# A helical minibinder against a DUF1320 domain-containing protein

The binder covered a mostly helical surface of the target, a DUF1320 domain-containing protein. This surface joined a segment near the N terminus, a central helix, a later helix and neighbouring loops, and mixed nonpolar patches with charged side chains. All structures and binding effects described here were computed, not measured.

Target sequence: MFITDEDYKVVIGDQALKVVSQVSAENRSNAELEAIEEIAGYLRPKYDTDAVFKASDSERNRLVVMYTCDIAIYHMAASTPQKMGMEIRKERYERAVKWLEGVQAGKIIPDLPLALDENGETIGLPMKYGSQKKQRYNW

Starting binder, 89 residues: GASAEEIEELFERVYKIFIKEISDYYRQLERIYERMERYPGDEELQAELEREEKYVRERMQEAYERMWRLMIIYELLMAEAERRRRRRQ

A model of the two together, with the target as the first chain:
């Protein structure tokens, strides 16, 4: 759905993907949903997570796509008693979480659609201004 | 014939090289994507970063294909070593 086979193949390769996902299509789908919800949990206070994950093709944020794949593959691999590539999968998962923590803390500012306030306006980046930091930045 | 232990030691060394290579490629992709976000209006830079992304992705796929083939070879070699062990018992 949000993540395609081609996205996974770039990250882990076609043959390894078959191995980690051979349990069932349901197991793979569940891992994808878990990854999406985990990421959304970090993003939701500041970003419009529905918009983030409804995007398709080139409209998707590339880092979000990469980290969604990393998290989903980690969950798929963790449910099998295989040792193949587990070091990479754990490293990638921890990297994804660290990035998400940075975003949540405001240390990393990704190019993602901002959440709307109760007036339907984006936080800190109204369309007609084109800048998100006018009120606090006098250089 | 090589022993199972010798086969495992060689494969471990090859596997460590693969791990380092893939980890390096992942970090390159992360830097590429971060730069794409930082300079969205620089069309020349975007085109350069897209070319770099494609290059890195192709290298990653090649590395995964190599490792997959090596795993098949490893399994064949381990099966042969096990057959030799059983004949000695």

Each candidate carried one or more changes to the binder and was compared with the reference, the best design up to that point.

## The surface around target Arg62 and Tyr67

The first candidate changed Glu37 to Gln. The glutamate, on the binder's first helix, hydrogen-bonded to target Asn61 and the backbone of Asp111. The binder with Gln37 was predicted to match the reference. The amide kept both bonds, suggesting that a negative charge was not required here.

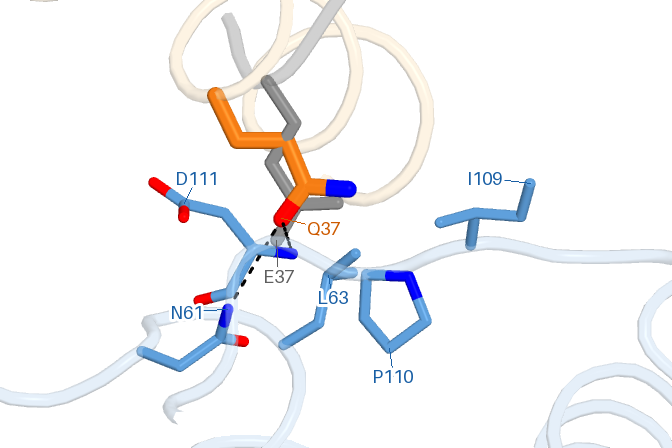
Glu37 to Gln near target Asn61 and Asp111, with the old side chain gray, the new one orange and target residues blue. These views use one predicted model apiece and draw its polar contacts as dashes; a bond that most other predictions lack is treated as absent in the text.

Glu50 to Arg reversed a charge on the second helix that only grazed target Arg62. Predicted affinity showed no departure from the reference. Arg50 found no steady partner, consistent with a peripheral position.

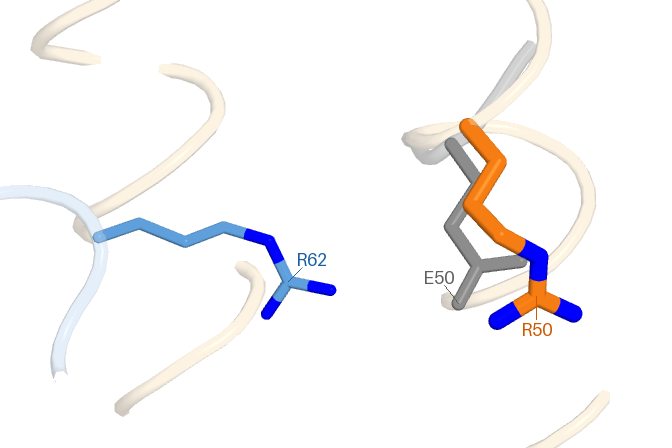
Glu50 to Arg beside target Arg62.

The next candidate combined Glu30 to Leu with Tyr64 to Leu. Glu30 formed salt bridges with target Arg92 and Arg95 and a hydrogen bond with Tyr67, while binder Tyr64 bonded to the backbone of target Val11. Together the changes shifted predicted binding very unfavorably. No reliable pose emerged. Leucine side chains cannot make these polar interactions, but the blame could not be divided between the positions.

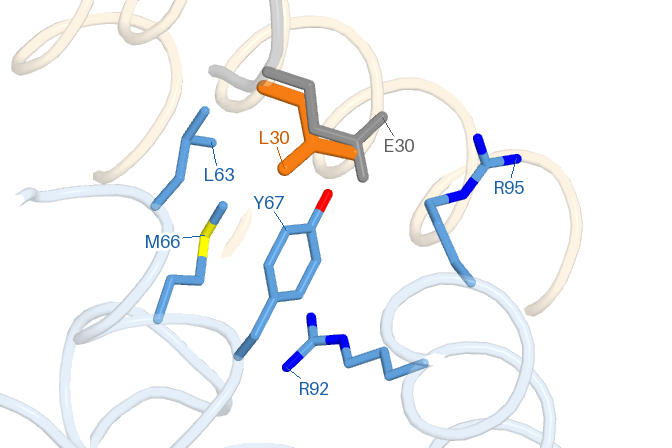
Glu30 to Leu among target Met66, Tyr67, Arg92 and Arg95.

Glu30 to Leu was then paired with Glu34 to Lys, at a position that brushed target Leu63. This variant was expected to bind about as tightly as the reference. The pose shifted: Leu30 lay against target Met66 and Tyr67, Lys34 rested on Leu63, and some contacts with Ile88 and Glu91 disappeared. The new packing may have offset the lost salt bridges.

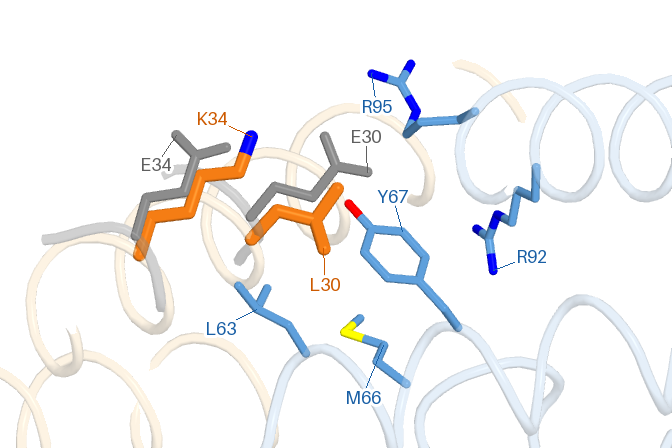
Glu30 to Leu and Glu34 to Lys near target Leu63, Met66 and Tyr67.

## Target Val10 and the rim of the site

Arg57 to Met replaced a second-helix residue lying against target Val10. The candidate was predicted to perform like the reference. Methionine kept the contact, probably by substituting for the nonpolar stem of arginine.

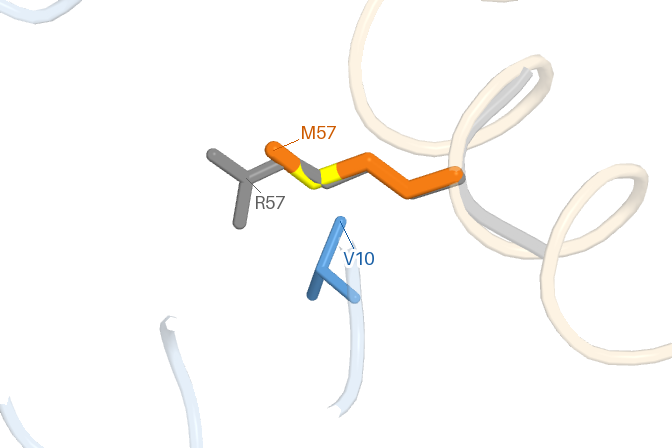
Arg57 to Met against target Val10.

Ile19 to Val shortened a side chain resting on target Ile88, and Glu37 to Arg, in the same candidate, replaced the partner of target Asn61 and Asp111. Predicted affinity declined from the reference. The binder could not be placed with confidence. Reduced nonpolar packing or a poor fit of the long arginine could have been responsible.

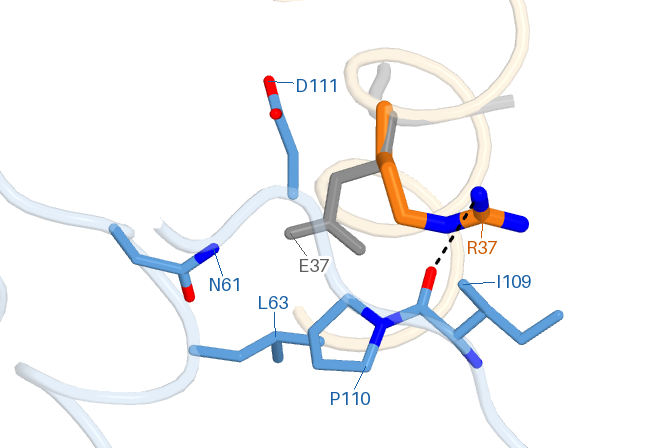
Glu37 to Arg near target Asn61, Pro110 and Asp111.

Tyr64 to Asn removed a ring that lay across target Val11, Ile12 and Gly13 and bonded to the Val11 backbone. The change shifted predicted binding strongly in the favorable direction, and this candidate became the reference. Asn64 hydrogen-bonded to the backbones of both Val10 and Val11. Elsewhere, binder Arg57 gained a salt bridge with target Asp7 and binder Tyr26 a hydrogen bond with target Asp70, although a few other first-helix contacts were lost. The short amide probably suited the exposed backbone and let the second helix settle more closely.

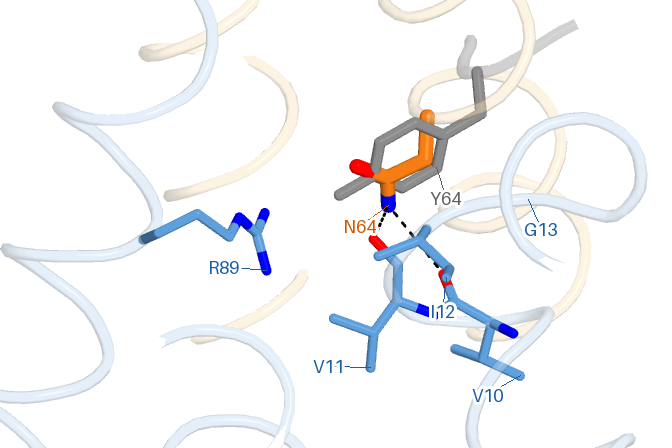
Tyr64 to Asn beside target Val10, Val11, Ile12 and Gly13.

Glu50 to Leu revisited the position at the fringe of target Arg62. The variant was expected to bind as tightly as the new reference. Leucine also made only glancing contact, so neither charge nor nonpolar character appeared to matter much here.

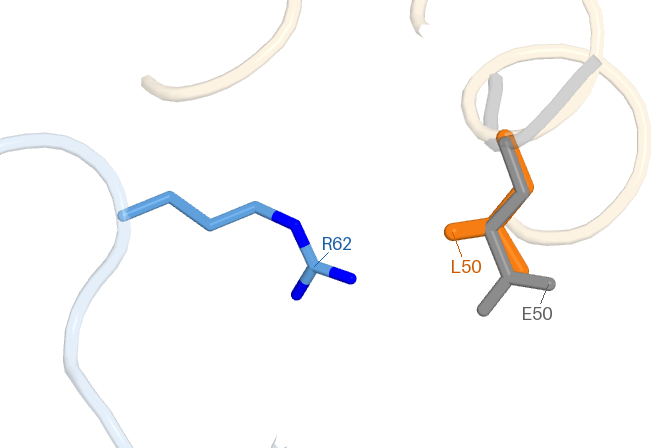
Glu50 to Leu beside target Arg62.

Glu65 to Thr altered a side chain that hydrogen-bonded to the backbone of target Asp14. The binder with Thr65 was predicted to equal the reference. Threonine scarcely reached the target, but binder Gln61 gained a hydrogen bond to Asp14, which may have compensated.

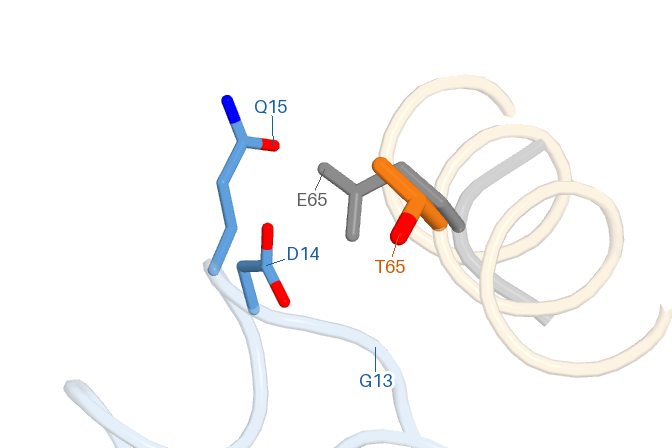
Glu65 to Thr near target Gly13, Asp14 and Gln15.

Glu65 to Tyr put an aromatic ring in place of the same backbone partner. Computed affinity fell below that of the reference. Tyr65 leaned on target Gln15, and binder contacts with target Asp7 and Asp70 were lost. Since threonine had been tolerated, the ring's bulk was a likelier cause than the missing glutamate.

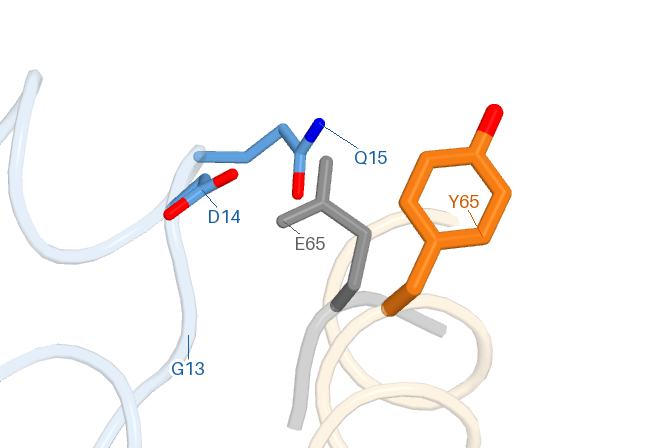
Glu65 to Tyr near target Gly13, Asp14 and Gln15.

## Target Met84, Ile88 and the flanking helices

Tyr74 to Phe removed the hydroxyl from a ring that touched target Met84. The change left predicted binding where it was. Phenylalanine retained the contact, which apparently depended on the ring alone.

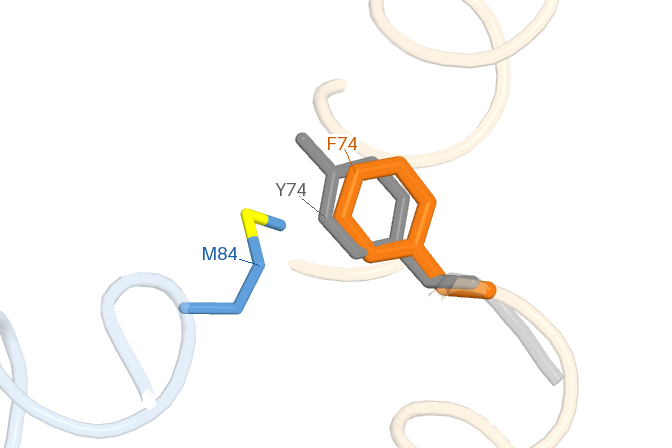
Tyr74 to Phe against target Met84.

The next candidate joined Ser23 to Leu with Gln61 to Ile. In the reference, Ser23 hardly reached target Ile88 and Glu91, and Gln61 lay against target Lys9 and Val10. The variant was expected to bind more tightly, and both changes were carried forward. Leu23 packed against target Glu91 and Arg92, presumably along their nonpolar stems, and Ile61 sat on Val10. Greater burial of nonpolar surface was a plausible reason, although neither change was tested alone.

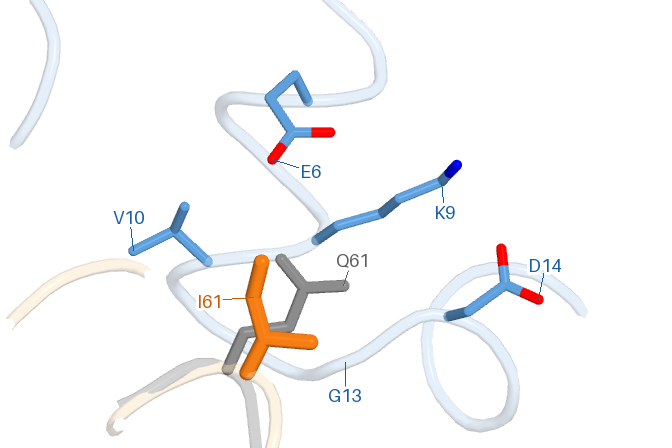
Gln61 to Ile near target Lys9 and Val10.

Glu30 to Leu was then made by itself, replacing the partner of target Tyr67, Arg92 and Arg95. This binder was predicted to underperform the reference. Leu30 rested against target Met66, Tyr67 and Arg95 but offered no salt bridge or hydrogen bond. Packing alone seemed insufficient here, whereas the earlier, tolerated version had also carried Lys34 and adopted a shifted pose.

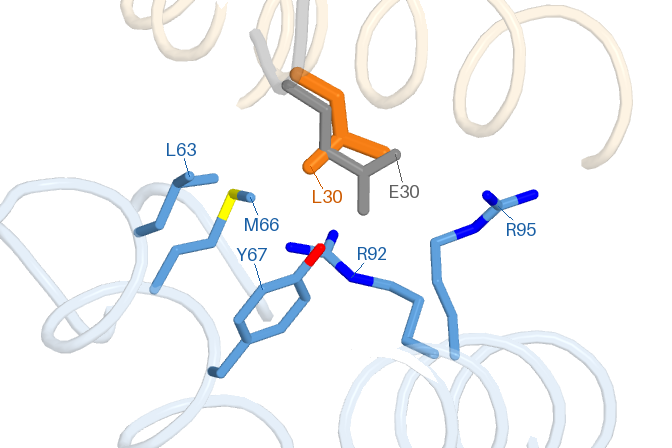
Glu30 to Leu among target Met66, Tyr67, Arg92 and Arg95.

Met67 to Arg and Trp68 to Arg were introduced together. The methionine only skimmed target Ile88, while the tryptophan covered target Gln15, Ala16 and Val19. Predicted affinity declined from the reference. Neither arginine held a steady contact. Uncovering the largely nonpolar patch beneath Trp68 was a likely cost, although its effect was not isolated.

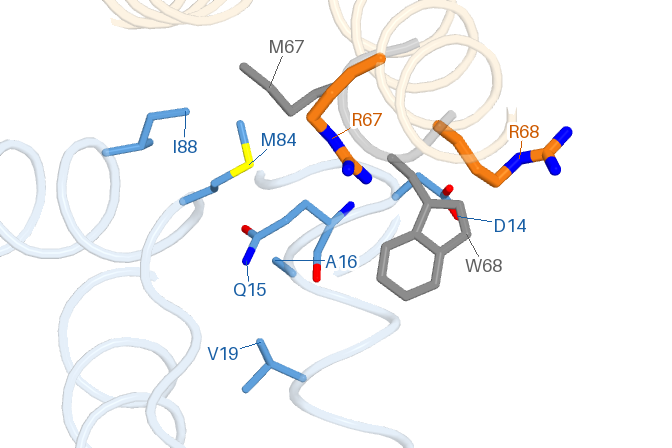
Met67 to Arg and Trp68 to Arg near target Gln15, Ala16, Val19 and Ile88.

Tyr15 to His changed a first-helix residue that, in this reference, lightly touched target Gly85, Met86 and Glu87. Modelled binding was essentially unmoved. Histidine made no lasting contact, suggesting that the tyrosine had contributed little in this setting.

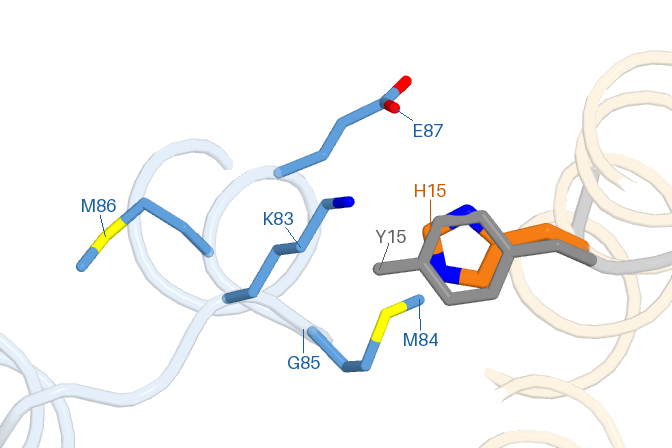
Tyr15 to His near target Gly85, Met86 and Glu87.

Met71 to Gln replaced a residue that had no steady target partner in the reference. The variant was expected to bind just as tightly. Gln71 reached target Gln82, but this contact at the edge of the site brought no evident benefit.

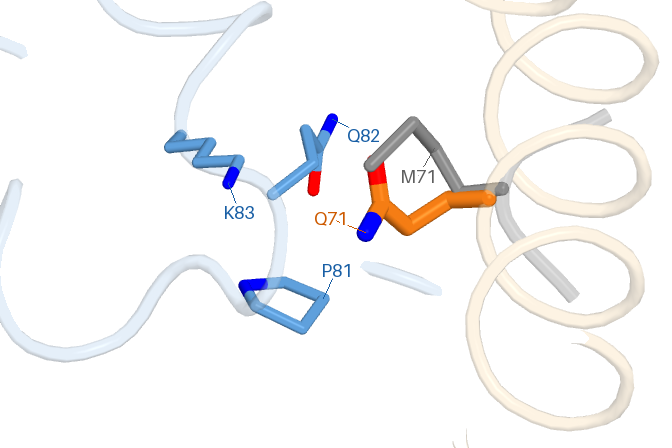
Met71 to Gln beside target Gln82.

## The surface between target Met66 and Arg92

Tyr26 to Gly removed a side chain that packed against target Met66 and Arg92 and hydrogen-bonded to Asp70 and Arg89. The binder with Gly26 was predicted to outbind the reference and took its place. Glycine itself made little contact, but binder Leu23 now reached target Ile88, binder Arg27 met target Arg95, and binder Tyr15 packed against target Glu87. Removing the ring may have let the first helix fit more closely. The contacts did not fully explain the result, particularly as glycine usually destabilizes a helix.

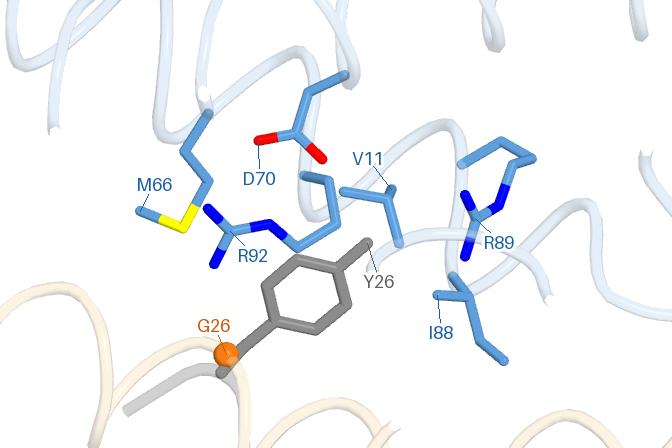
Tyr26 to Gly among target Met66, Asp70, Arg89 and Arg92.

Glu30 to Leu was tested again in the Gly26 reference, where the glutamate still bonded to target Tyr67, Arg92 and Arg95. Predicted affinity showed a large decline. Leucine preserved the packing against target Met66, Tyr67 and Arg95 but none of the polar bonds. With binder Tyr26 gone, this region may have depended more heavily on the glutamate.

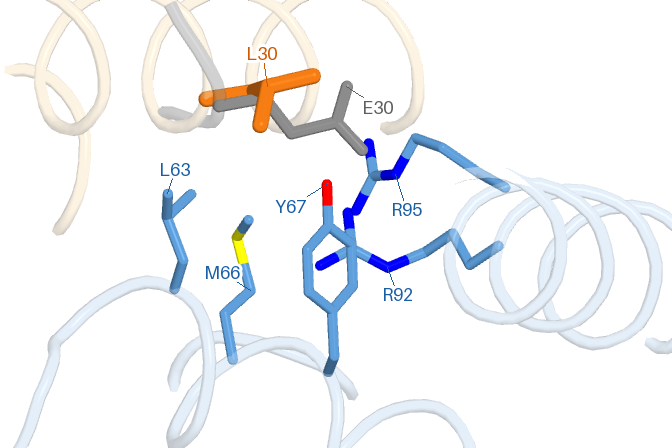
Glu30 to Leu among target Met66, Tyr67, Arg92 and Arg95.

## The resulting interface

The best design carried Ser23 to Leu, Tyr26 to Gly, Gln61 to Ile and Tyr64 to Asn. It was predicted to bind far better than the starting binder, with a confidently modelled interface.

Final binder: GASAEEIEELFERVYKIFIKEILDYGRQLERIYERMERYPGDEELQAELEREEKYVRERMIEANERMWRLMIIYELLMAEAERRRRRRQ

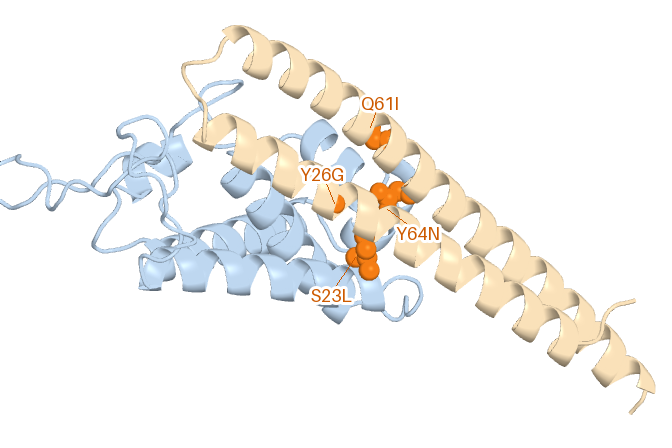
The final complex, with the target pale blue, the binder pale orange and side chains that differ from the start as orange spheres.

The predictions favored a short amide at binder position 64, bonded to the backbone of target Val10 and Val11, and glutamate at 30, facing target Tyr67, Arg92 and Arg95. They preferred glycine to tyrosine at 26, although no intermediate size was tried. Leucine at 23 and isoleucine at 61 were favored as a pair, packing around target Ile88 and Val10, respectively. Binder Ile19 and Trp68 covered nonpolar patches and appeared worth keeping, on the evidence of paired changes only. Position 37 accepted either glutamate or glutamine, and positions 15, 50, 57, 71 and 74 tolerated the substitutions tried.

The predictions argued against leucine as a lone change at 30, a bulky ring at 65, arginines at both 67 and 68, and valine at 19 combined with arginine at 37. Overall, they favored compact side chains where the helices approached the target, nonpolar cover for its nonpolar patches, and an acidic partner for target Arg92 and Arg95.